Fitting a Two-Helix Minibinder to a CopG Domain Protein

An arginine projects from one of the target's helices, and the starting binder meets it with an aspartate and a glutamate. Around it stretches a helical surface rich in leucine, alanine and methionine. The target is a ribbon-helix-helix CopG domain-containing protein from Rhodoblastus sphagnicola, and the binder has 64 residues. Every structure and binding outcome here is computed from modelled interfaces, and none is measured.

Target sequence: MKVMTSVRLPVDCAAKLDAVPRRIGQTRSSLIIDAVRAFLAPGSRAAYLENLEARRQLDDLLCELGRLAADLRRHGGLMAMAIKTSNTADKAALEDMRRVSLEVAALVSDLAAKLVKKAG

Starting binder: MKFEKMSPENQELYLKLYSFSKVLKKSTDGSIIVRDLMEAGKNKEAYKLVNKILKEIDEGEKKV

The predicted pose of the binder on its target:
Amino acid sequence: MKVMTSVRLPVDCAAKLDAVPRRIGQTRSSLIIDAVRAFLAPGSRAAYLENLEARRQLDDLLCELGRLAADLRRHGGLMAMAIKTSNTADKAALEDMRRVSLEVAALVSDLAAKLVKKAG
Amino acid sequence: MKFEKMSPENQELYLKLYSFSKVLKKSTDGSIIVRDLMEAGKNKEAYKLVNKILKEIDEGEKKV
């Protein structure tokens, strides 16, 4: 008994799938089914789940780095404006840049602790 | 999870984020130099450097 399911594939994924040499009787659907069966094999699911968790951690880091980049841009813009208008250095902005440096250093250390370092 | 065991997609993102974090660390170190230049009255050099830093942050983020 087959259950109907629909999926939309990314264009590059569909192109790679269509480039696979096919034996007589194989269709795109049969290749998808074969891939699902391979995924359900013992061991493959555990690796998939581990990669989902690693991706979540990477996405969290991306968000945190984006926040720090926005902070750096804001403080850099304030410094540039102060310089252009011949104002004395904005000490509050400069002190905030020091705080951001400490936060970036902490995030790099946190990345190393959460994920295994690049081998080699 | 070791880098070698990551999916190709996760490996690519890890490397991009690592590179971006290096850009941000360089940029914060550079902003300290901007402060020093401003305190020394070297405003033209400080302005040039802060604008370079802003450009590098933007370029680094685009690569992610």

Substitutions always belong to the binder. Each round is compared with the parent sequence, meaning the best design so far.

Binder L24, in the first helix, rests against target L65, A69, L72 and V104, while A46, in the second, grazes I83. Can we make L24Y and A46V without losing binding? No, predicted binding falls sharply, and no reliable complex emerges. Tyrosine may be too large for leucine's place, though valine could also be responsible.

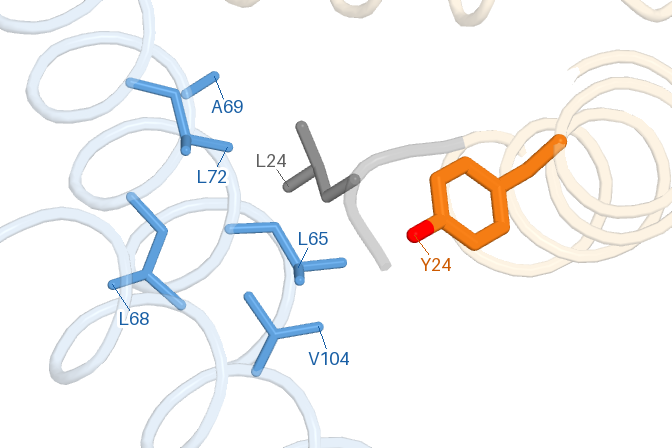
L24Y overlaid on the parent pose near L65, A69, L72 and V104, with the old side chain gray, the new one orange and target residues blue. Only one of the repeated predictions is pictured each time, with dashes for its possible hydrogen bonds; the text follows the consensus of the predictions, so the two can differ.

Binder loop residue S7 makes a backbone hydrogen bond to target N51, and D29 brushes S101. With S7I and D29P, how would the binder fare? Far worse, by prediction, with no dependable pose. Proline lacks the amide hydrogen a helix needs, which makes it the natural suspect.

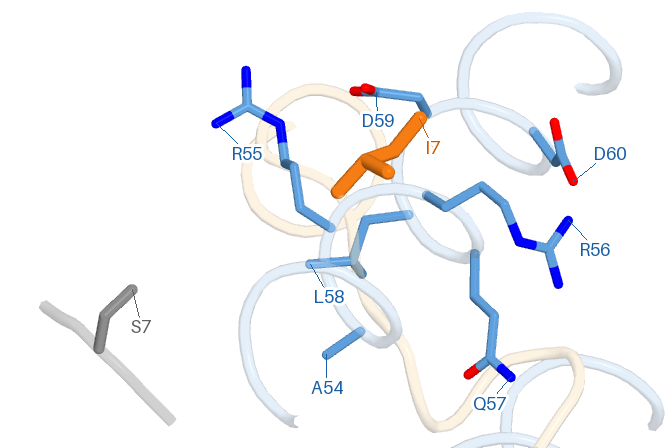
S7I overlaid on the parent pose near target A54, R55 and L58.

Binder D58 forms a salt bridge with target R73, the arginine we began with, and A46 lies at the edge of I83. Would A46K with D58Q beat the parent sequence? Probably not; it is predicted to fall far short, and its placement is uncertain. Glutamine cannot supply the bridge's negative charge, and lysine may be awkward in alanine's small space.

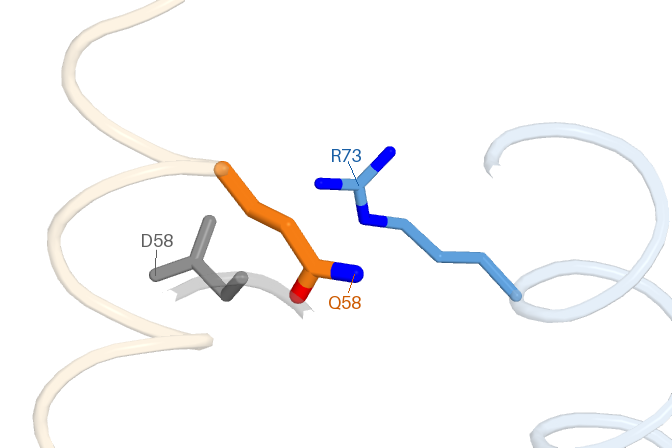
D58Q overlaid on the parent pose beside target R73.

Binder S7 bonds to target N51, L24 sits among L65, A69 and L72, and K25 skims V104 and V108. Should S7G, L24Q and K25E keep, gain or lose binding? A large loss is expected, with no trustworthy pose. A polar amide among hydrophobic neighbors is one plausible cost, and a looser glycine loop is another.

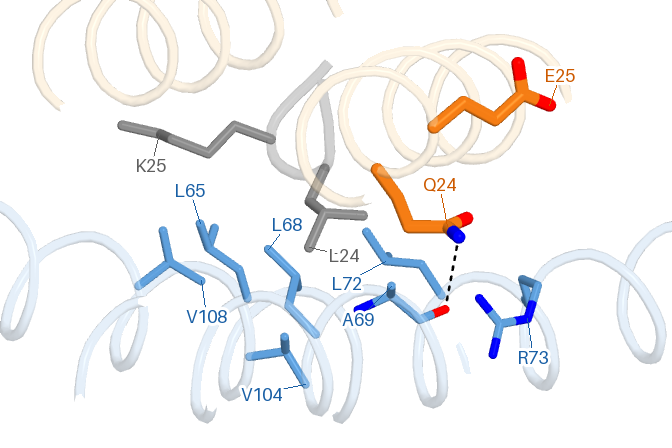
L24Q and K25E with target L65, L72, V104 and V108.

Binder S31 touches target M97, E39 has no steady partner, and Y47 lies against A80, I83 and K84. Which way does affinity move with S31H, E39A and Y47M? Upward, by prediction, and all three are carried forward. H31 reaches target H75 and M79 as well as M97, M47 keeps tyrosine's partners, and A39 still has none. The histidine ring may fill space that serine leaves empty, but its contribution is not isolated.

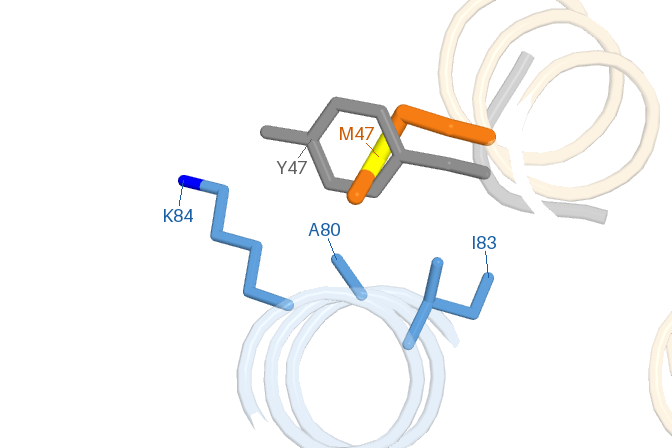
Y47M with target A80, I83 and K84.

Binder Y14 now contacts target L58, L111, K114 and L115 and hydrogen bonds to the L111 backbone. L15 touches L115, and H31 meets H75, M79 and M97. Is binding safe with Y14R, L15F and H31K? No, a steep drop is predicted, and the model cannot place the binder reliably. Two rings give way to positive charges beside largely nonpolar surfaces, which probably costs packing.

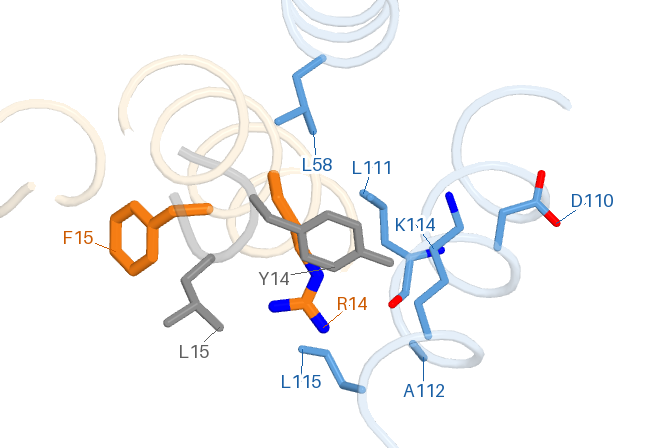
Y14R and L15F overlaid on the parent pose near target L58, L111 and L115.

Binder N10 hydrogen bonds to target N51 and touches R55 and L58, while Y14 lies among L58, L111 and L115. How would N10W with Y14W compare? Likely on par, so the parent sequence stays. W10 retains only R55, while W14 contacts L58 and L115 and bonds to the L115 backbone. Binder Y18 also trades L111 for V116. Fresh packing may offset the lost bonds to N51.

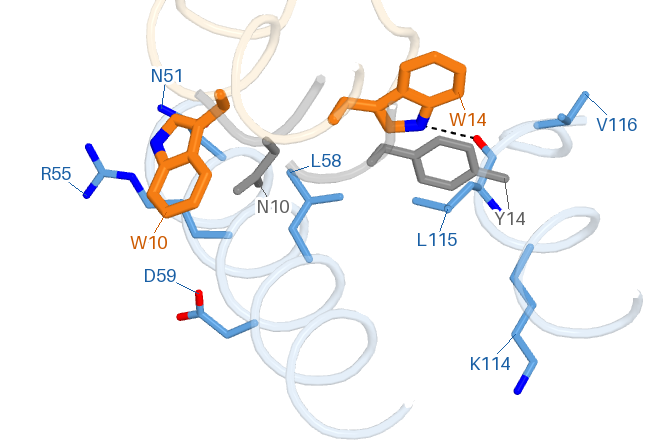
Y14W and N10W with target N51, R55, L58 and L115.

In the second helix, binder V50 touches target G76, and I57 meets A69, L72 and R73. Would V50D with I57F come out ahead? Probably not; predicted binding is weaker. D50 only skims the surface around G76, F57 loses L72, and binder L54 lets go of R73 and G76. A charge facing nonpolar surface, or a bulky ring, may be holding this helix away.

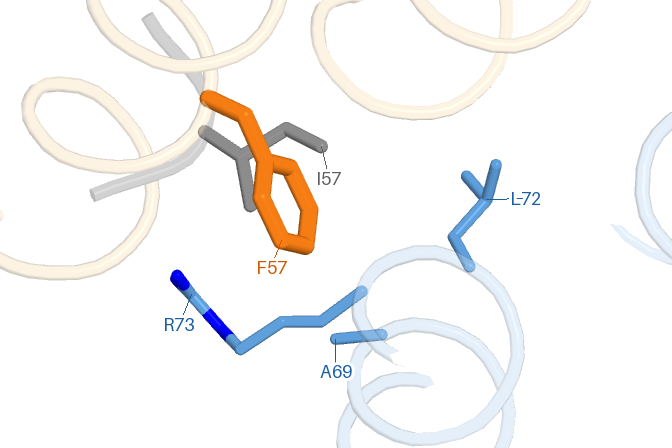
I57F with target A69, L72 and R73.

Binder Y14 covers target L58 and L115, L24 nestles by L65 and L72, and D58 pairs with R73. What should we expect from Y14D, L24M and D58Q? Much weaker predicted binding, without a credible pose. Losing the ring or the salt bridge could explain it, so methionine itself cannot be judged.

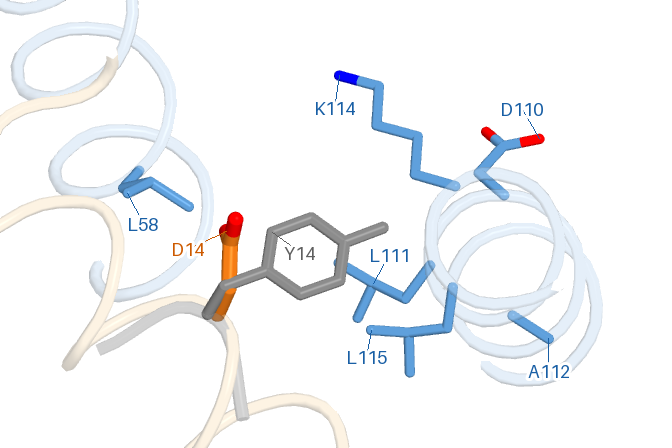
Y14D overlaid on the parent pose near target L58, L111 and L115.

Binder Y14 offers its hydroxyl to the target L111 backbone, and K25 touches A105. Where does affinity go with Y14F and K25E? Downward, in the prediction. F14 meets L58, L115 and A119 without a hydrogen bond, and E25 shifts to V108. Tyrosine and tryptophan can both donate a bond that phenylalanine cannot, which may matter, though the charge reversal at 25 clouds the comparison.

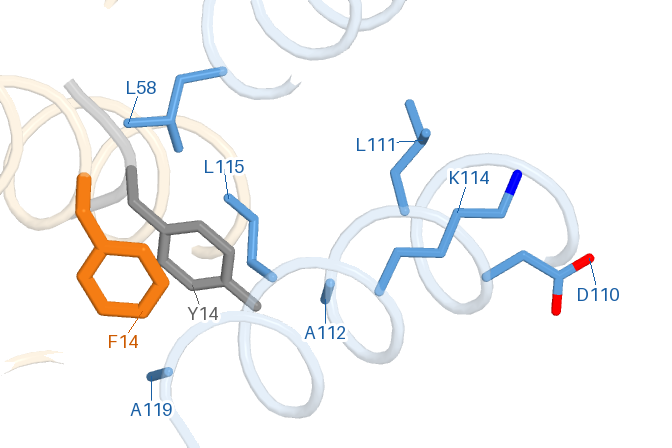
Y14F with target L58, L111, L115 and A119.

Binder S7 holds target N51 through its backbone, and R35 touches M79 while sitting near the like-charged R98. Can we make S7T and R35I without sacrificing binding? Yes, binding is predicted to improve, and both join the parent sequence. T7 keeps the bond and adds packing against N51, which binder K5 now also bonds. I35 contacts M79, L94, M97 and R98. Replacing repulsion with hydrophobic contact is a likely benefit, although threonine may share the credit.

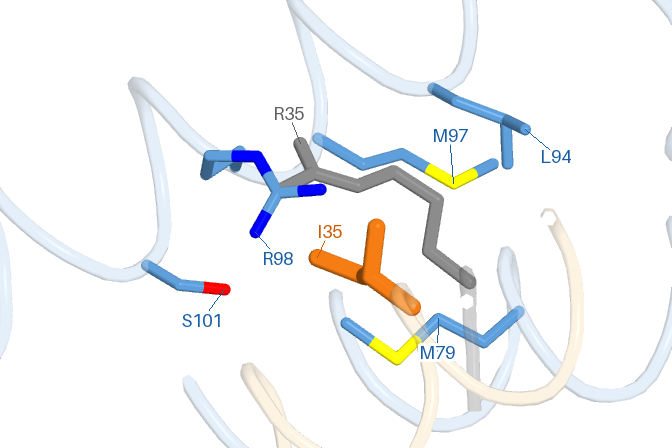
R35I with target M79, L94, M97 and R98.

Binder F3 has no lasting contact, T7 holds target N51, and L13 lies against R55 and L58. How would F3V, T7I and L13Y fare? About evenly, by prediction, and none is kept. V3 reaches K118 and A119, I7 preserves the N51 bond, and Y13 adds L62 and a hydrogen bond to D59. Binder K5 and N10 lose contacts, perhaps cancelling the gains. Isoleucine can evidently fit at 7, which strengthens the earlier suspicion of D29P.

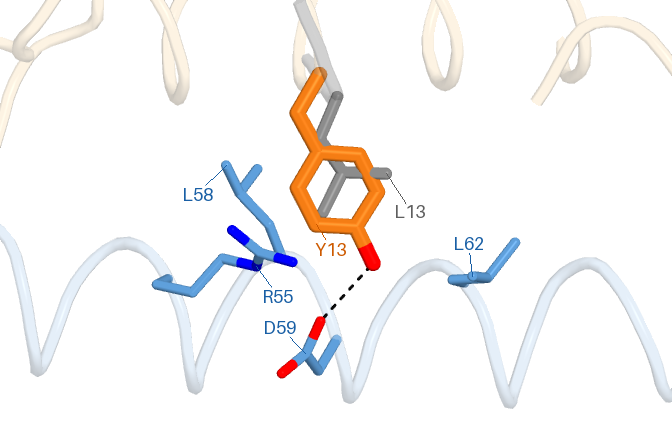
L13Y with target R55, L58, D59 and L62.

Binder L24 now touches target L65, A69, L72 and V108, and N43 touches I83. Would L24W with N43S outdo the parent sequence? No, it is predicted to be far weaker. W24 meets L65, L68 and V108 but loses A69 and L72, while S43 leaves I83 and only grazes T88 and D90. Binder T28 also loses L72 and V104, suggesting that the large ring displaces the helix.

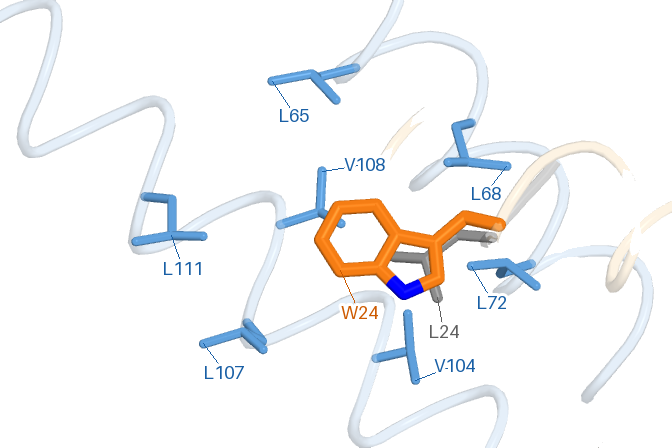
L24W with target L65, L68, L72 and V108, the old binder overlaid on the new pose.

Binder I57 rests on target L72 and R73, and E61 makes another salt bridge to R73. Should I57L with E61K keep, gain or lose binding? It is expected to keep it, and the parent sequence stands. L57 adds A69, while K61 has no steady partner. The bridge from 61 seems dispensable, perhaps because D58 remains.

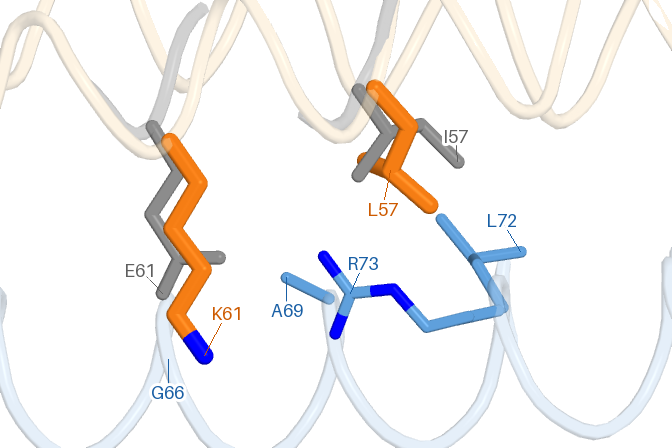
I57L and E61K with target A69, L72 and R73.

Binder F3 lacks a stable partner, D36 pairs with target R98, and D58 with R73. Which way do F3V, D36E and D58M move affinity? Far downward, by prediction, leaving no convincing pose. V3 has already been tolerated and glutamate keeps its charge, so suspicion falls mainly on losing D58.

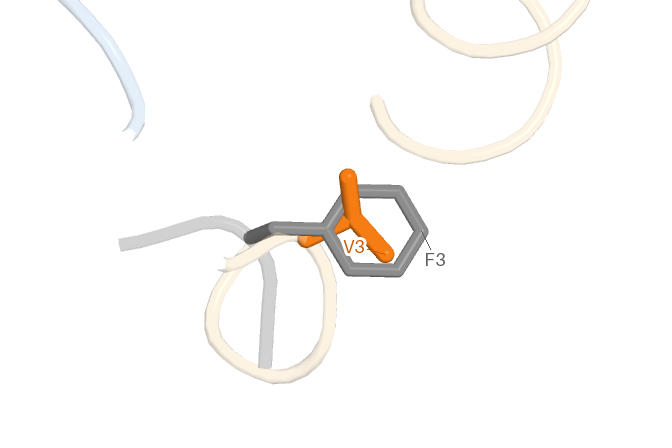
F3V overlaid on the parent pose, with no target residue close enough to draw.

Binder L13 contacts target R55 and L58, A46 touches I83, and I57 meets L72 and R73. Can binding withstand L13K, A46T and I57A? No, the predicted loss is large and the pose unresolved. Lysine brings positive charge toward R55, threonine may crowd I83, and alanine removes packing. Any of these could contribute.

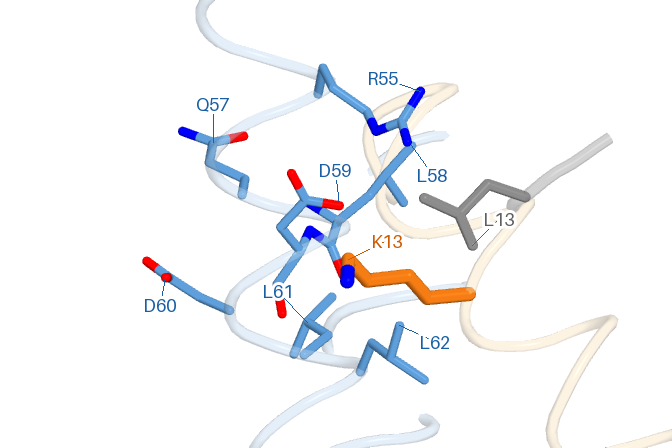
L13K overlaid on the parent pose near target R55, L58 and L62.

Binder I35 sits among target M79, L94, M97 and R98, and M47 against A80, I83 and K84. How would I35S with M47L do? Likely worse than the parent sequence. L47 retains its partners, but S35 merely brushes L94 and R98, and binder I32 loses R98 and S101. Serine is probably too small and polar for this patch.

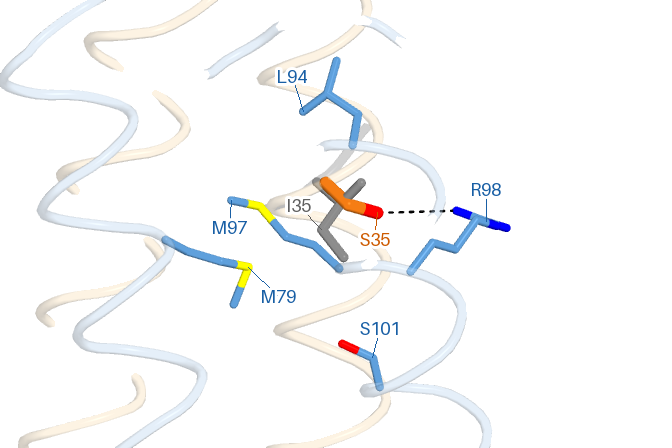
I35S with target M79, L94, M97 and R98.

Binder L17 touches target L58, L62, L65 and L115, I35 fills the patch by M79, and E61 pairs with R73. Would L17M, I35L and E61K pull ahead? Probably not; they are predicted to draw even and are not adopted. M17 adds L61, L35 keeps M79, M97 and R98 but loses L94, and K61 again goes unpaired. Hydrophobic side chains of similar size seem to serve at both 17 and 35.

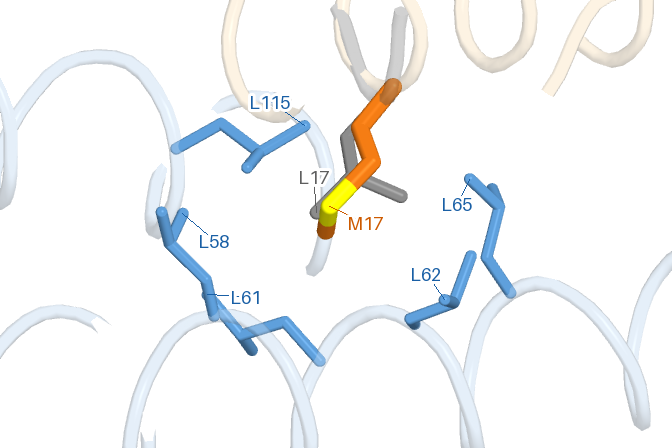
L17M with target L58, L61, L62, L65 and L115.

Binder Y18 grazes target L115 and V116, S21 touches L65, and I32 meets R98, S101 and L102. Do Y18L, S21N and I32V keep, gain or lose binding? They are predicted to keep it, leaving the parent sequence unchanged. L18 settles against L115, and N21 adds A112, L115 and a hydrogen bond to the V108 backbone. The shorter V32 only skims its former partners, which may balance those gains.

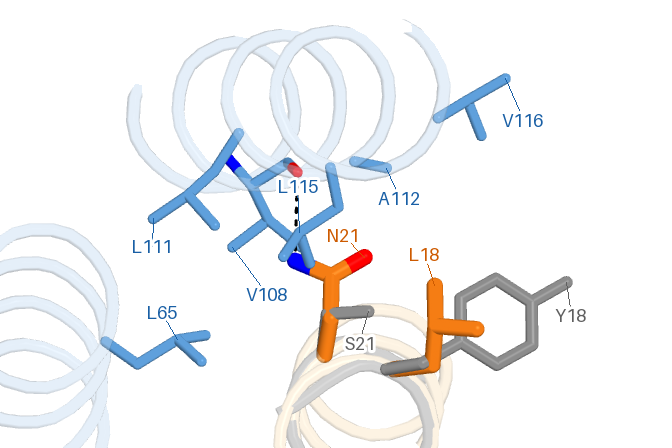
S21N and Y18L with target L65, V108, A112 and L115.

The best design overall carries S7T, S31H, R35I, E39A and Y47M. It is predicted to bind far better than the starting design, and its interface is modelled with confidence.

Final binder: MKFEKMTPENQELYLKLYSFSKVLKKSTDGHIIVIDLMAAGKNKEAMKLVNKILKEIDEGEKKV

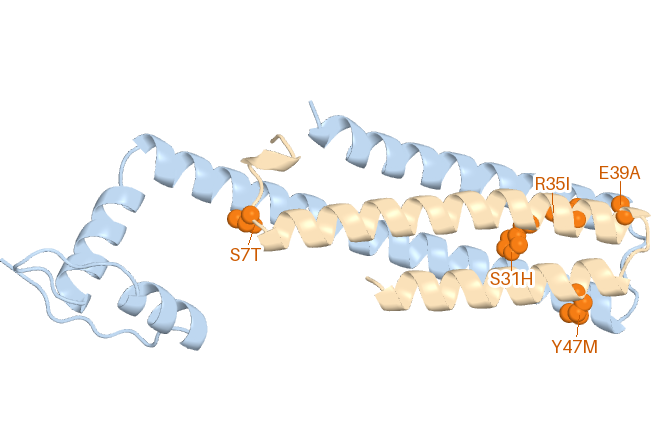
The final complex, with the target pale blue, the binder pale orange and side chains that differ from the start as orange spheres.

So what does this target want? Because the substitutions come in groups, the answer is an inference. The predictions favor a long hydrophobic face on the binder's first helix. That means leucine or tyrosine at 13, a hydrogen-bonding aromatic at 14, and leucine or methionine at 17, all around target L58. It also means leucine at 24 against L65 and L72, and isoleucine or leucine at 35 against M79 and M97. Histidine at 31 and threonine at 7, beside target M79 and N51 respectively, accompany the predicted gains.

On the second helix, the predictions favor alanine at 46, methionine at 47 beside target I83, valine at 50, and isoleucine or leucine at 57. Aspartate at 58 is the preferred partner for R73, while the charge at 61 appears optional. They weigh against bulky or polar replacements at 24, charges at 14 or 50, positive charge facing target R55 or R98, a small polar residue at 35, and proline within the first helix.